# Mutating a nanobody against a helix-turn-helix protein

The target was a helix-turn-helix type 11 domain-containing protein from Planctomycetia, possibly a single domain of it: MLYDKSLAIGYRLEELIRLIRSGEHSTPALAKTLAVSVPTLSRDITALRQRGYCIRSVKLGSRWVYQLVSEPAEIPHL

The starting binder was a 124-residue nanobody, numbered sequentially along its chain: DVQLVESGGGLVQPGGSLRLSCAYSGSTDGIYAVDWYRQAPGKERELVAGIMADVDPEADSTNYADSVKGRFTISRDSAKNTVYLQMNSLKPEDTAVYYCNAGRFVGGEEYDYWGQGTQVTVSS

Predicted starting complex, target first:
């Protein structure tokens, strides 16, 4: 039996990384683009941090945006 | 809708402390950030501090203007739907009306809310 939830989460996390690399997207923009709730986006950010992605949030003008500071050099062990 | 009520302002001497509160009520689902701004007479409104809510309150992200780093601390009590701004080592240049602002995203839509403001005056 395939674990469809695990596969869908993996695709969402990769898309989230792609979006955060631009450094331009706010919480609402990311949540809207990924079709997820704010709490789900928060859990996704936590999951990326646990995998070694250094992600910060900053206030640019009137918007909070996520920025990618660094990526893991190697895939973190489970 | 969402209502924001600021409190805790007042008159204080230089070096003193105040704690501001921003209580939010109403349709509070989807609030993701609460920020404090201030506006002094003749100046533009400026960001003071902000907090982005996490599903784990201990993991909240915070941001501070350079002028207040080390003196002001923003925090959240999610059970009380309240954000606090602890202001220590106050200076005359901190004199301003302080406003809270909340960002909310729910149902695919973005919303922005402002309180009415609370006056902070730092004077000898």
């Amino acid at each position: 039996m395939l674990y469809d939830k695990s596969l869908a989460i993996g695709y969402r996390l990769e898309e989230l990384i792609r979006l955060i690399r631009s450094g331009e997207h706010s919480t609402p923009a990311l949540a809207k683009t990924l079709a997820v709730s704010v709490p789900t986006l928060s859990r996704d950010i936590t999951a990326l941090r646990q995998r070694g992605y250094c992600i910060r949030s900053v206030k640019l003008g009137s918007r909070w945006v996520y920025q990618l500071v660094s990526e893991p050099a190697e895939i973190p062990h489970l | 809708d969402v209502q924001l009520v600021e409190s805790g302002g007042g008159l204080v001497q230089p070096g003193g402390s105040l704690r501001l509160s921003c209580a939010y009520s109403g349709s509070t689902d989807g609030i993701y950030a609460v920020d404090w701004y201030r506006q002094a007479p003749g100046k533009e409104r400026e960001l003071v501090a902000g907090i982005m809510a996490d599903v784990d309150p201990e993991a909240d992200s915070t941001n501070y203007a350079d002028s207040v780093k080390g003196r002001f601390t923003i925090s959240r009590d999610s059970a009380k739907n309240t954000v606090y701004l602890q202001m220590n080592s106050l200076k005359p240049e901190d004199t301003a009306v302080y406003y809270c602002n909340a960002g909310r995203f729910v149902g695919g839509e973005e919303y922005d809310y402002w309180g009415q403001g609370t006056q902070v005056t730092v004077s000898s």

The site spanned the target's helices, including T27, P28, A31, K32, V38, P39 and S42, and its strands, including S57, K59, W64 and Y66. Every structure and binding outcome here was predicted from models of the complex, and none was measured. Each design carried one mutation and was compared with the baseline, the best design up to that point.

## Around the target's W64, T27 and P28

Against the target, the design with G to V at position 50 was predicted to perform far worse than the baseline, the starting nanobody. This CDR2 glycine had only grazed the target's W64, and with valine the complex could not be modelled reliably. Glycine has no side chain, so its light contact may have concealed a space too tight for a branched group.

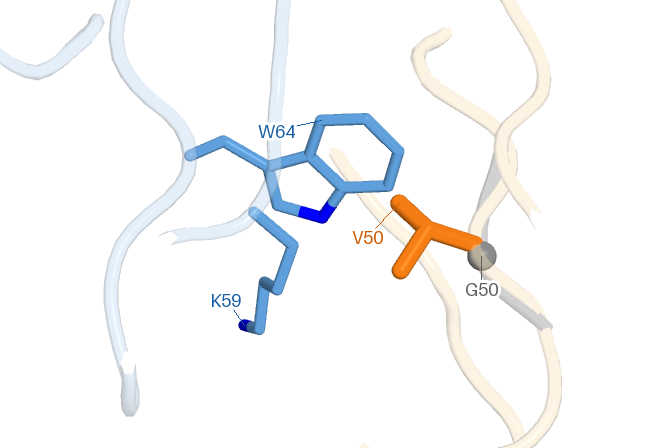
G to V at position 50, laid onto the baseline pose near the target's K59 and W64, with the old residue in gray, the new in orange and target residues in blue. Here and below, any dashes link polar atoms that lie close in one sampled model; the text counts only contacts that most of the models share.

Where Y to D was introduced at position 32, the binder's predicted affinity fell steeply. The CDR1 tyrosine had rested against the target's T27, P28 and V38, whereas aspartate gave no dependable binding arrangement. A short, charged side chain was probably a poor substitute for a ring on this largely nonpolar patch.

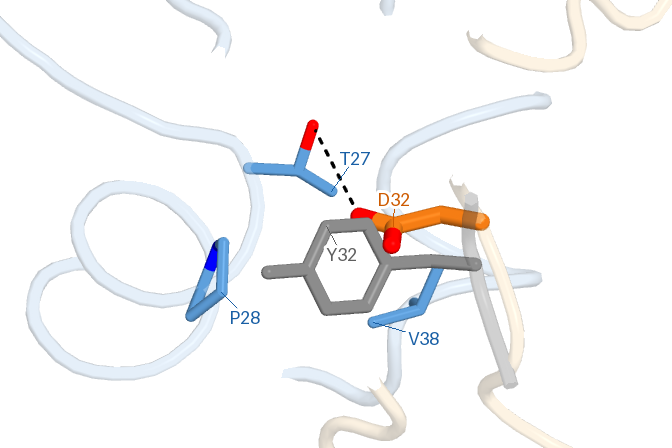
Y to D at position 32, with the target's T27, P28 and V38.

If the binder instead underwent Y to W at position 32, its complex was expected to form more readily. Tryptophan kept the tyrosine's contacts with the target's T27, P28 and V38 and also reached W64. The larger ring system plausibly covered more nonpolar surface, linking the helical patch to the strand. This design became the baseline, and W32 was carried forward.

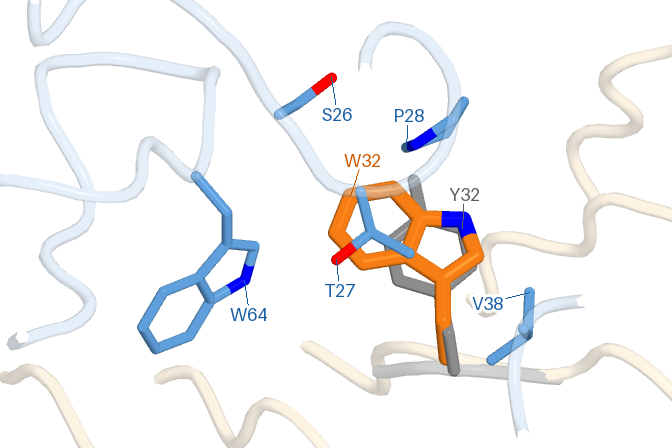
Y to W at position 32, with the target's T27, P28, V38 and W64.

With G to V at position 50, now alongside W32, the modelled association seemed to deteriorate sharply. The glycine's faint touch on the target's W64 again gave way to an unresolved complex, suggesting that the difficulty did not depend on which ring occupied position 32.

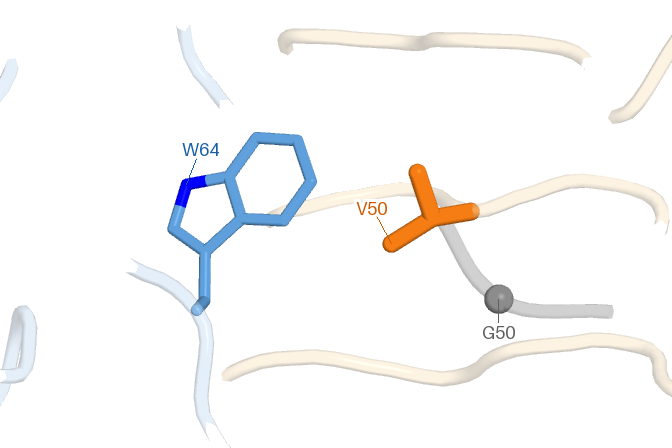
G to V at position 50, beside the target's W64.

The design with I to M at position 51 was predicted to perform worse than the baseline. Both side chains at this CDR2 position only brushed the target's W64, so the contacts did not explain the decline. Isoleucine may have supported the nanobody's own fold better than the more flexible methionine.

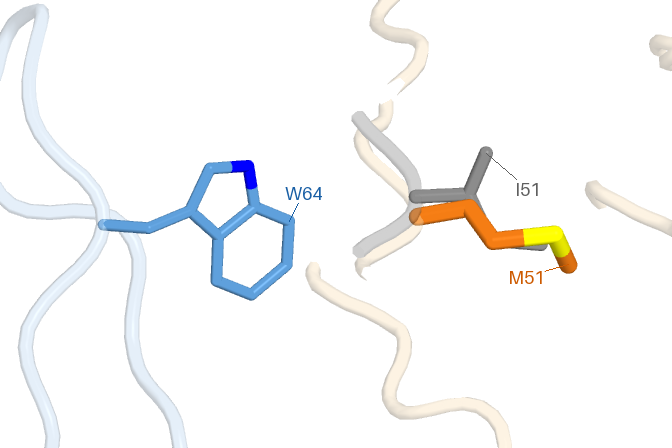
I to M at position 51, beside the target's W64.

## The target's V38 to S42 stretch and K59

Where G to Q was made at position 30, the computed affinity dropped a long way. The CDR1 glycine had lightly touched the target's V38, and glutamine touched P39 just as lightly. That small shift hardly accounted for the loss, though the loop may have needed a backbone shape that glycine adopts most easily.

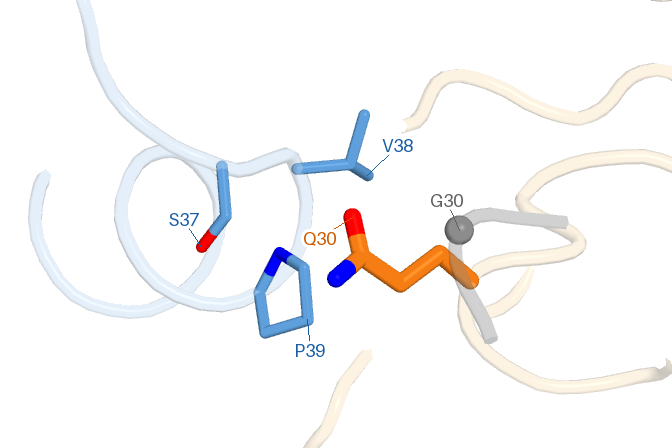
G to Q at position 30, with the target's S37, V38 and P39.

If the binder took D to S at position 54, the complex was predicted to form far less readily. The CDR2 aspartate had hydrogen bonded to the target's S42, and the serine design could not be placed with confidence. Serine can also form hydrogen bonds, but it is shorter and uncharged, which may have mattered with the target's positive R49 nearby.

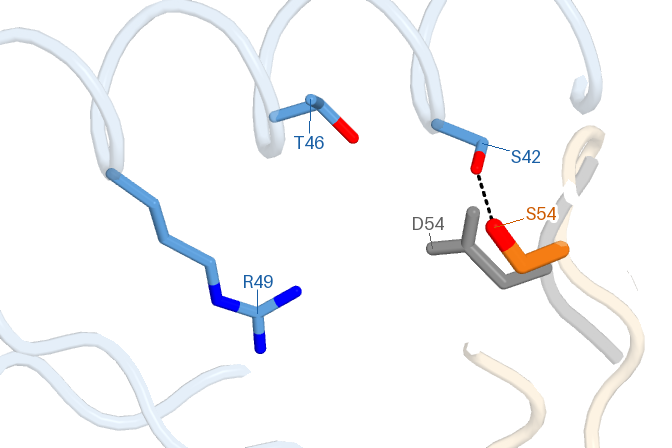
D to S at position 54, with the target's S42, T46 and R49.

With D to M at position 35, the predicted association appeared much weaker. This CDR1 aspartate had lain against the target's K59, formed a salt bridge with it and hydrogen bonded to W64. Methionine yielded no trustworthy model of the complex, probably because its nonpolar side chain could replace neither polar interaction.

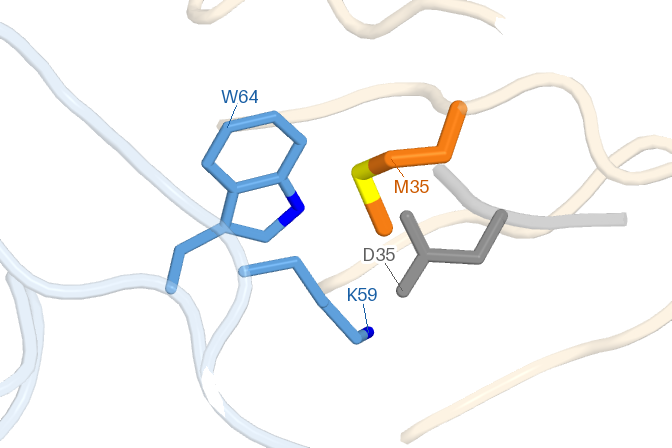
D to M at position 35, with the target's K59 and W64.

Against the target, the design with D to T at position 54 was expected to fare far worse than the baseline. Aspartate's hydrogen bond to the target's S42 was again replaced by an uncertain complex. Together, serine and threonine suggested that a small hydroxyl side chain could not stand in for the charge or geometry of a carboxylate.

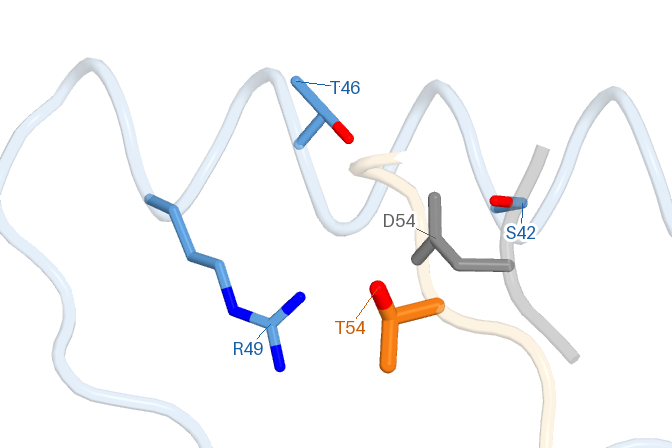
D to T at position 54, laid onto the baseline pose near the target's S42, T46 and R49.

Where D to Q was made at position 35, the modelled affinity declined severely. Glutamine hydrogen bonded to the target's K59, but the salt bridge and the hydrogen bond to W64 were gone. Elsewhere, the binder's D54 gained a salt bridge with the target's R49, while the binder's W32 and V55 lost contact with V38 and P39, respectively. Polarity alone was apparently insufficient at position 35, and a new salt bridge did not guarantee a better interface overall.

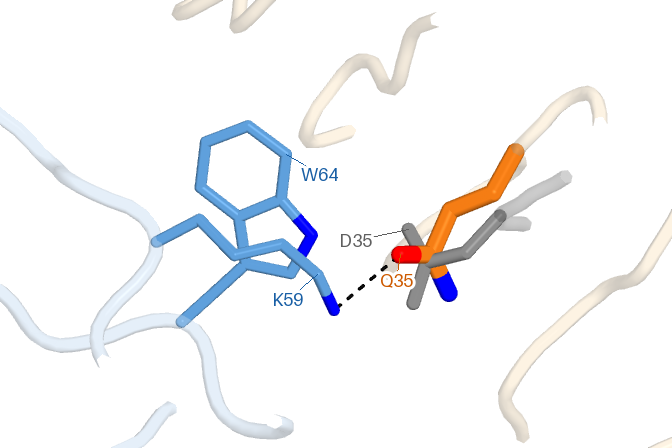
D to Q at position 35, with the target's K59 and W64.

## CDR3 and the target's P28 to K32 helix

If the binder underwent G to V at position 108, its complex was expected to form much less readily. The glycine had just skimmed the target's K32, and with valine no convincing placement emerged. So slight a contact explained little, but valine could have crowded the helix or restricted a turn in CDR3.

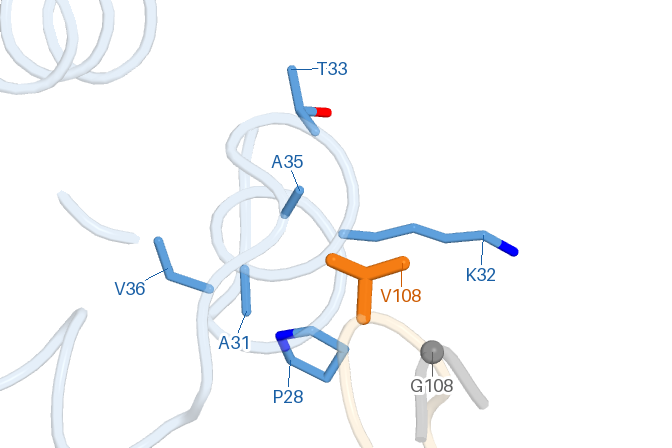
G to V at position 108, laid onto the baseline pose near the target's P28, A31 and K32.

With F to Q at position 105, the computed association seemed to worsen greatly. Phenylalanine had nestled among the target's P28, A31, K32 and V38. Glutamine retained only P28, adding a hydrogen bond to its backbone. The binder's M52 also exchanged the target's S57 for T27, and its V55 exchanged S42 for R43. The hydrogen bond was likely poor compensation for a ring that had covered a broad patch of hydrocarbon, to which even a lysine's stem can contribute.

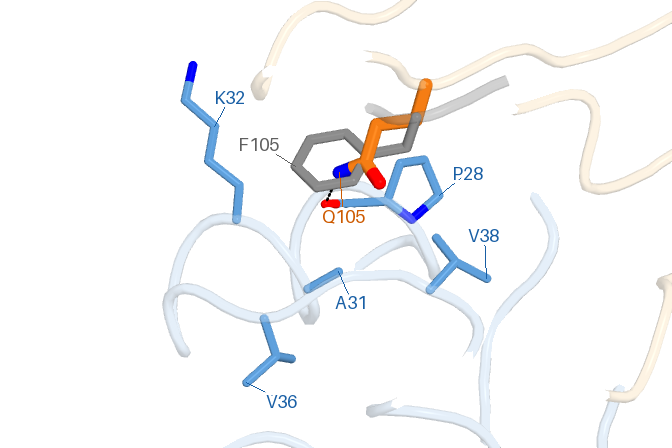
F to Q at position 105, with the target's P28, A31, K32 and V38.

## The target's strands from S57 to Y66

The design with G to Q at position 50 was predicted to do far worse than the baseline. Glutamine pressed against the target's W64, which glycine had only grazed, but the binder shifted on the target. Its D35 lost the salt bridge with K59, and its M52 came away from S57 and W64. As with valine, added bulk here seemed to prevent close seating against the strands.

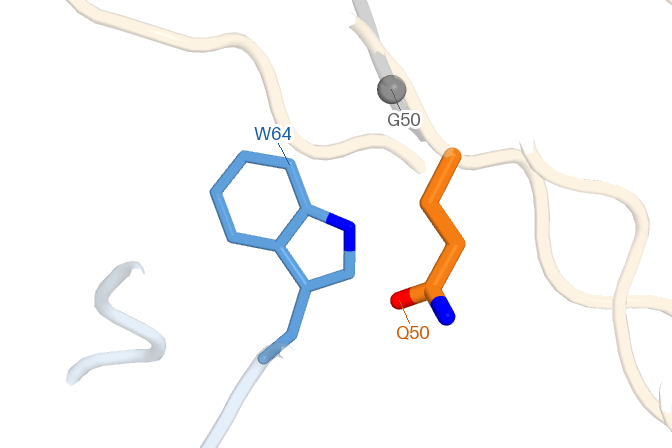
G to Q at position 50, beside the target's W64.

Where M to F was introduced at position 52, the predicted affinity fell heavily. The CDR2 methionine had fitted against the target's S57, W64 and Y66, while phenylalanine left the binding arrangement in doubt. Although its nonpolar chemistry matched these aromatic neighbours, a wide, rigid ring may not have fitted beside them.

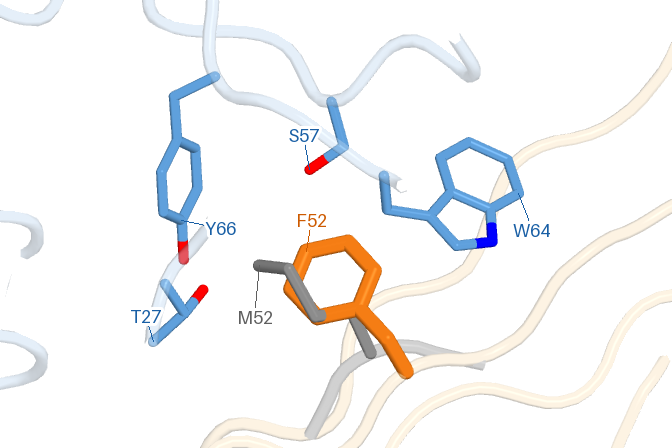
M to F at position 52, with the target's S57, W64 and Y66.

If the binder instead underwent M to L at position 52, the complex was predicted to form more readily. Leucine kept the contacts with the target's W64 and Y66 and gave up S57, so the gain was not explained by any new partner. A compact aliphatic group may have suited the space better than flexible methionine or bulky phenylalanine. This design became the baseline, carrying both W32 and L52.

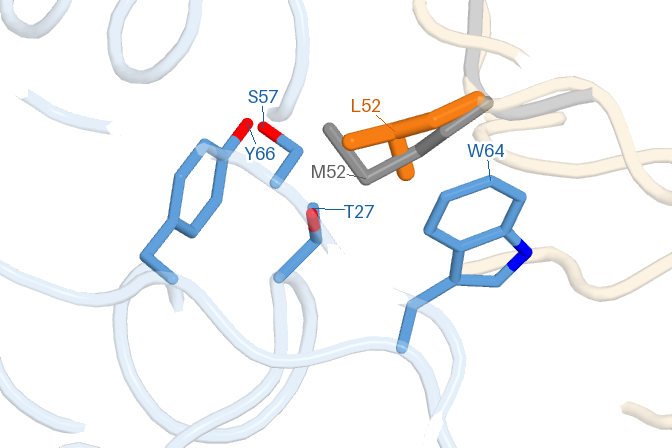
M to L at position 52, with the target's S57, W64 and Y66.

With D to W at position 35, the modelled association appeared to deteriorate markedly. Aspartate had still held its salt bridge to the target's K59 and its hydrogen bond to W64, and tryptophan produced no reliable complex. Like methionine and glutamine, it was larger than aspartate and uncharged, so either difference could have contributed.

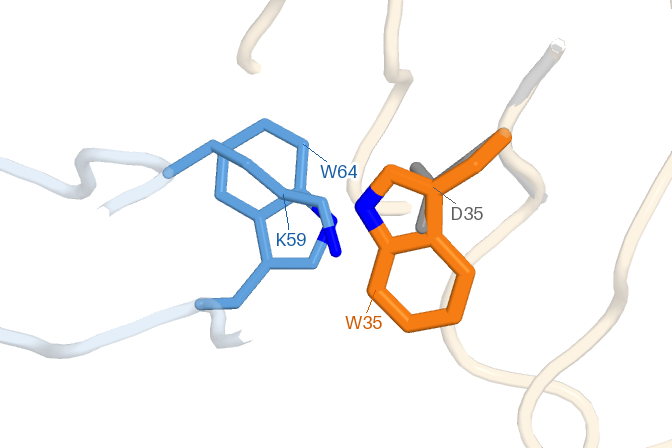
D to W at position 35, laid onto the baseline pose near the target's K59 and W64.

## The interface as a whole

The best design combined Y to W at position 32 with M to L at position 52. It was predicted to bind far better than the starting nanobody, although confidence in its modelled interface was only moderate.

Its sequence was: DVQLVESGGGLVQPGGSLRLSCAYSGSTDGIWAVDWYRQAPGKERELVAGILADVDPEADSTNYADSVKGRFTISRDSAKNTVYLQMNSLKPEDTAVYYCNAGRFVGGEEYDYWGQGTQVTVSS

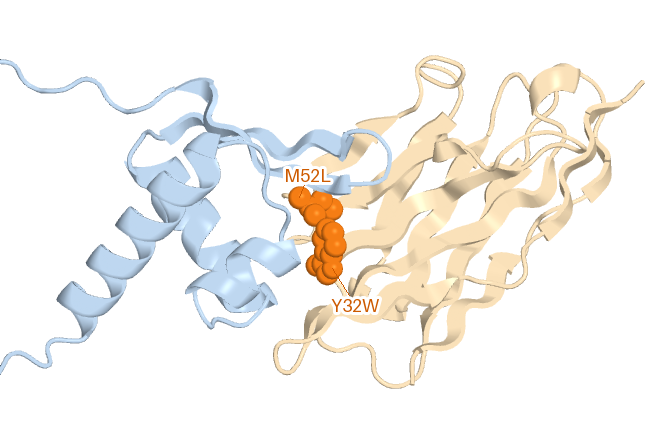
The whole final complex, with the target in pale blue, the binder in pale orange and the side chains that differ from the start as orange spheres.

The predictions favored aromatic binder residues over the target's helices: tryptophan at position 32, spanning T27, P28, V38 and W64, and phenylalanine at 105, against P28, A31, K32 and V38. Beside the target's W64 and Y66, they favored a compact leucine at binder position 52. Aspartate was preferred at both polar anchors, position 35 facing the target's K59 and W64, and position 54 facing S42. The binder's L47, V55, N63 and E110 also contacted the target but were never varied.

The models argued against neutral replacements for either aspartate, charged or polar substitutes for the rings at 32 and 105, phenylalanine at 52 and methionine in place of I51. They also favored keeping glycine at binder positions 30, 50 and 108, where light contact with the target was no sign of room for a side chain.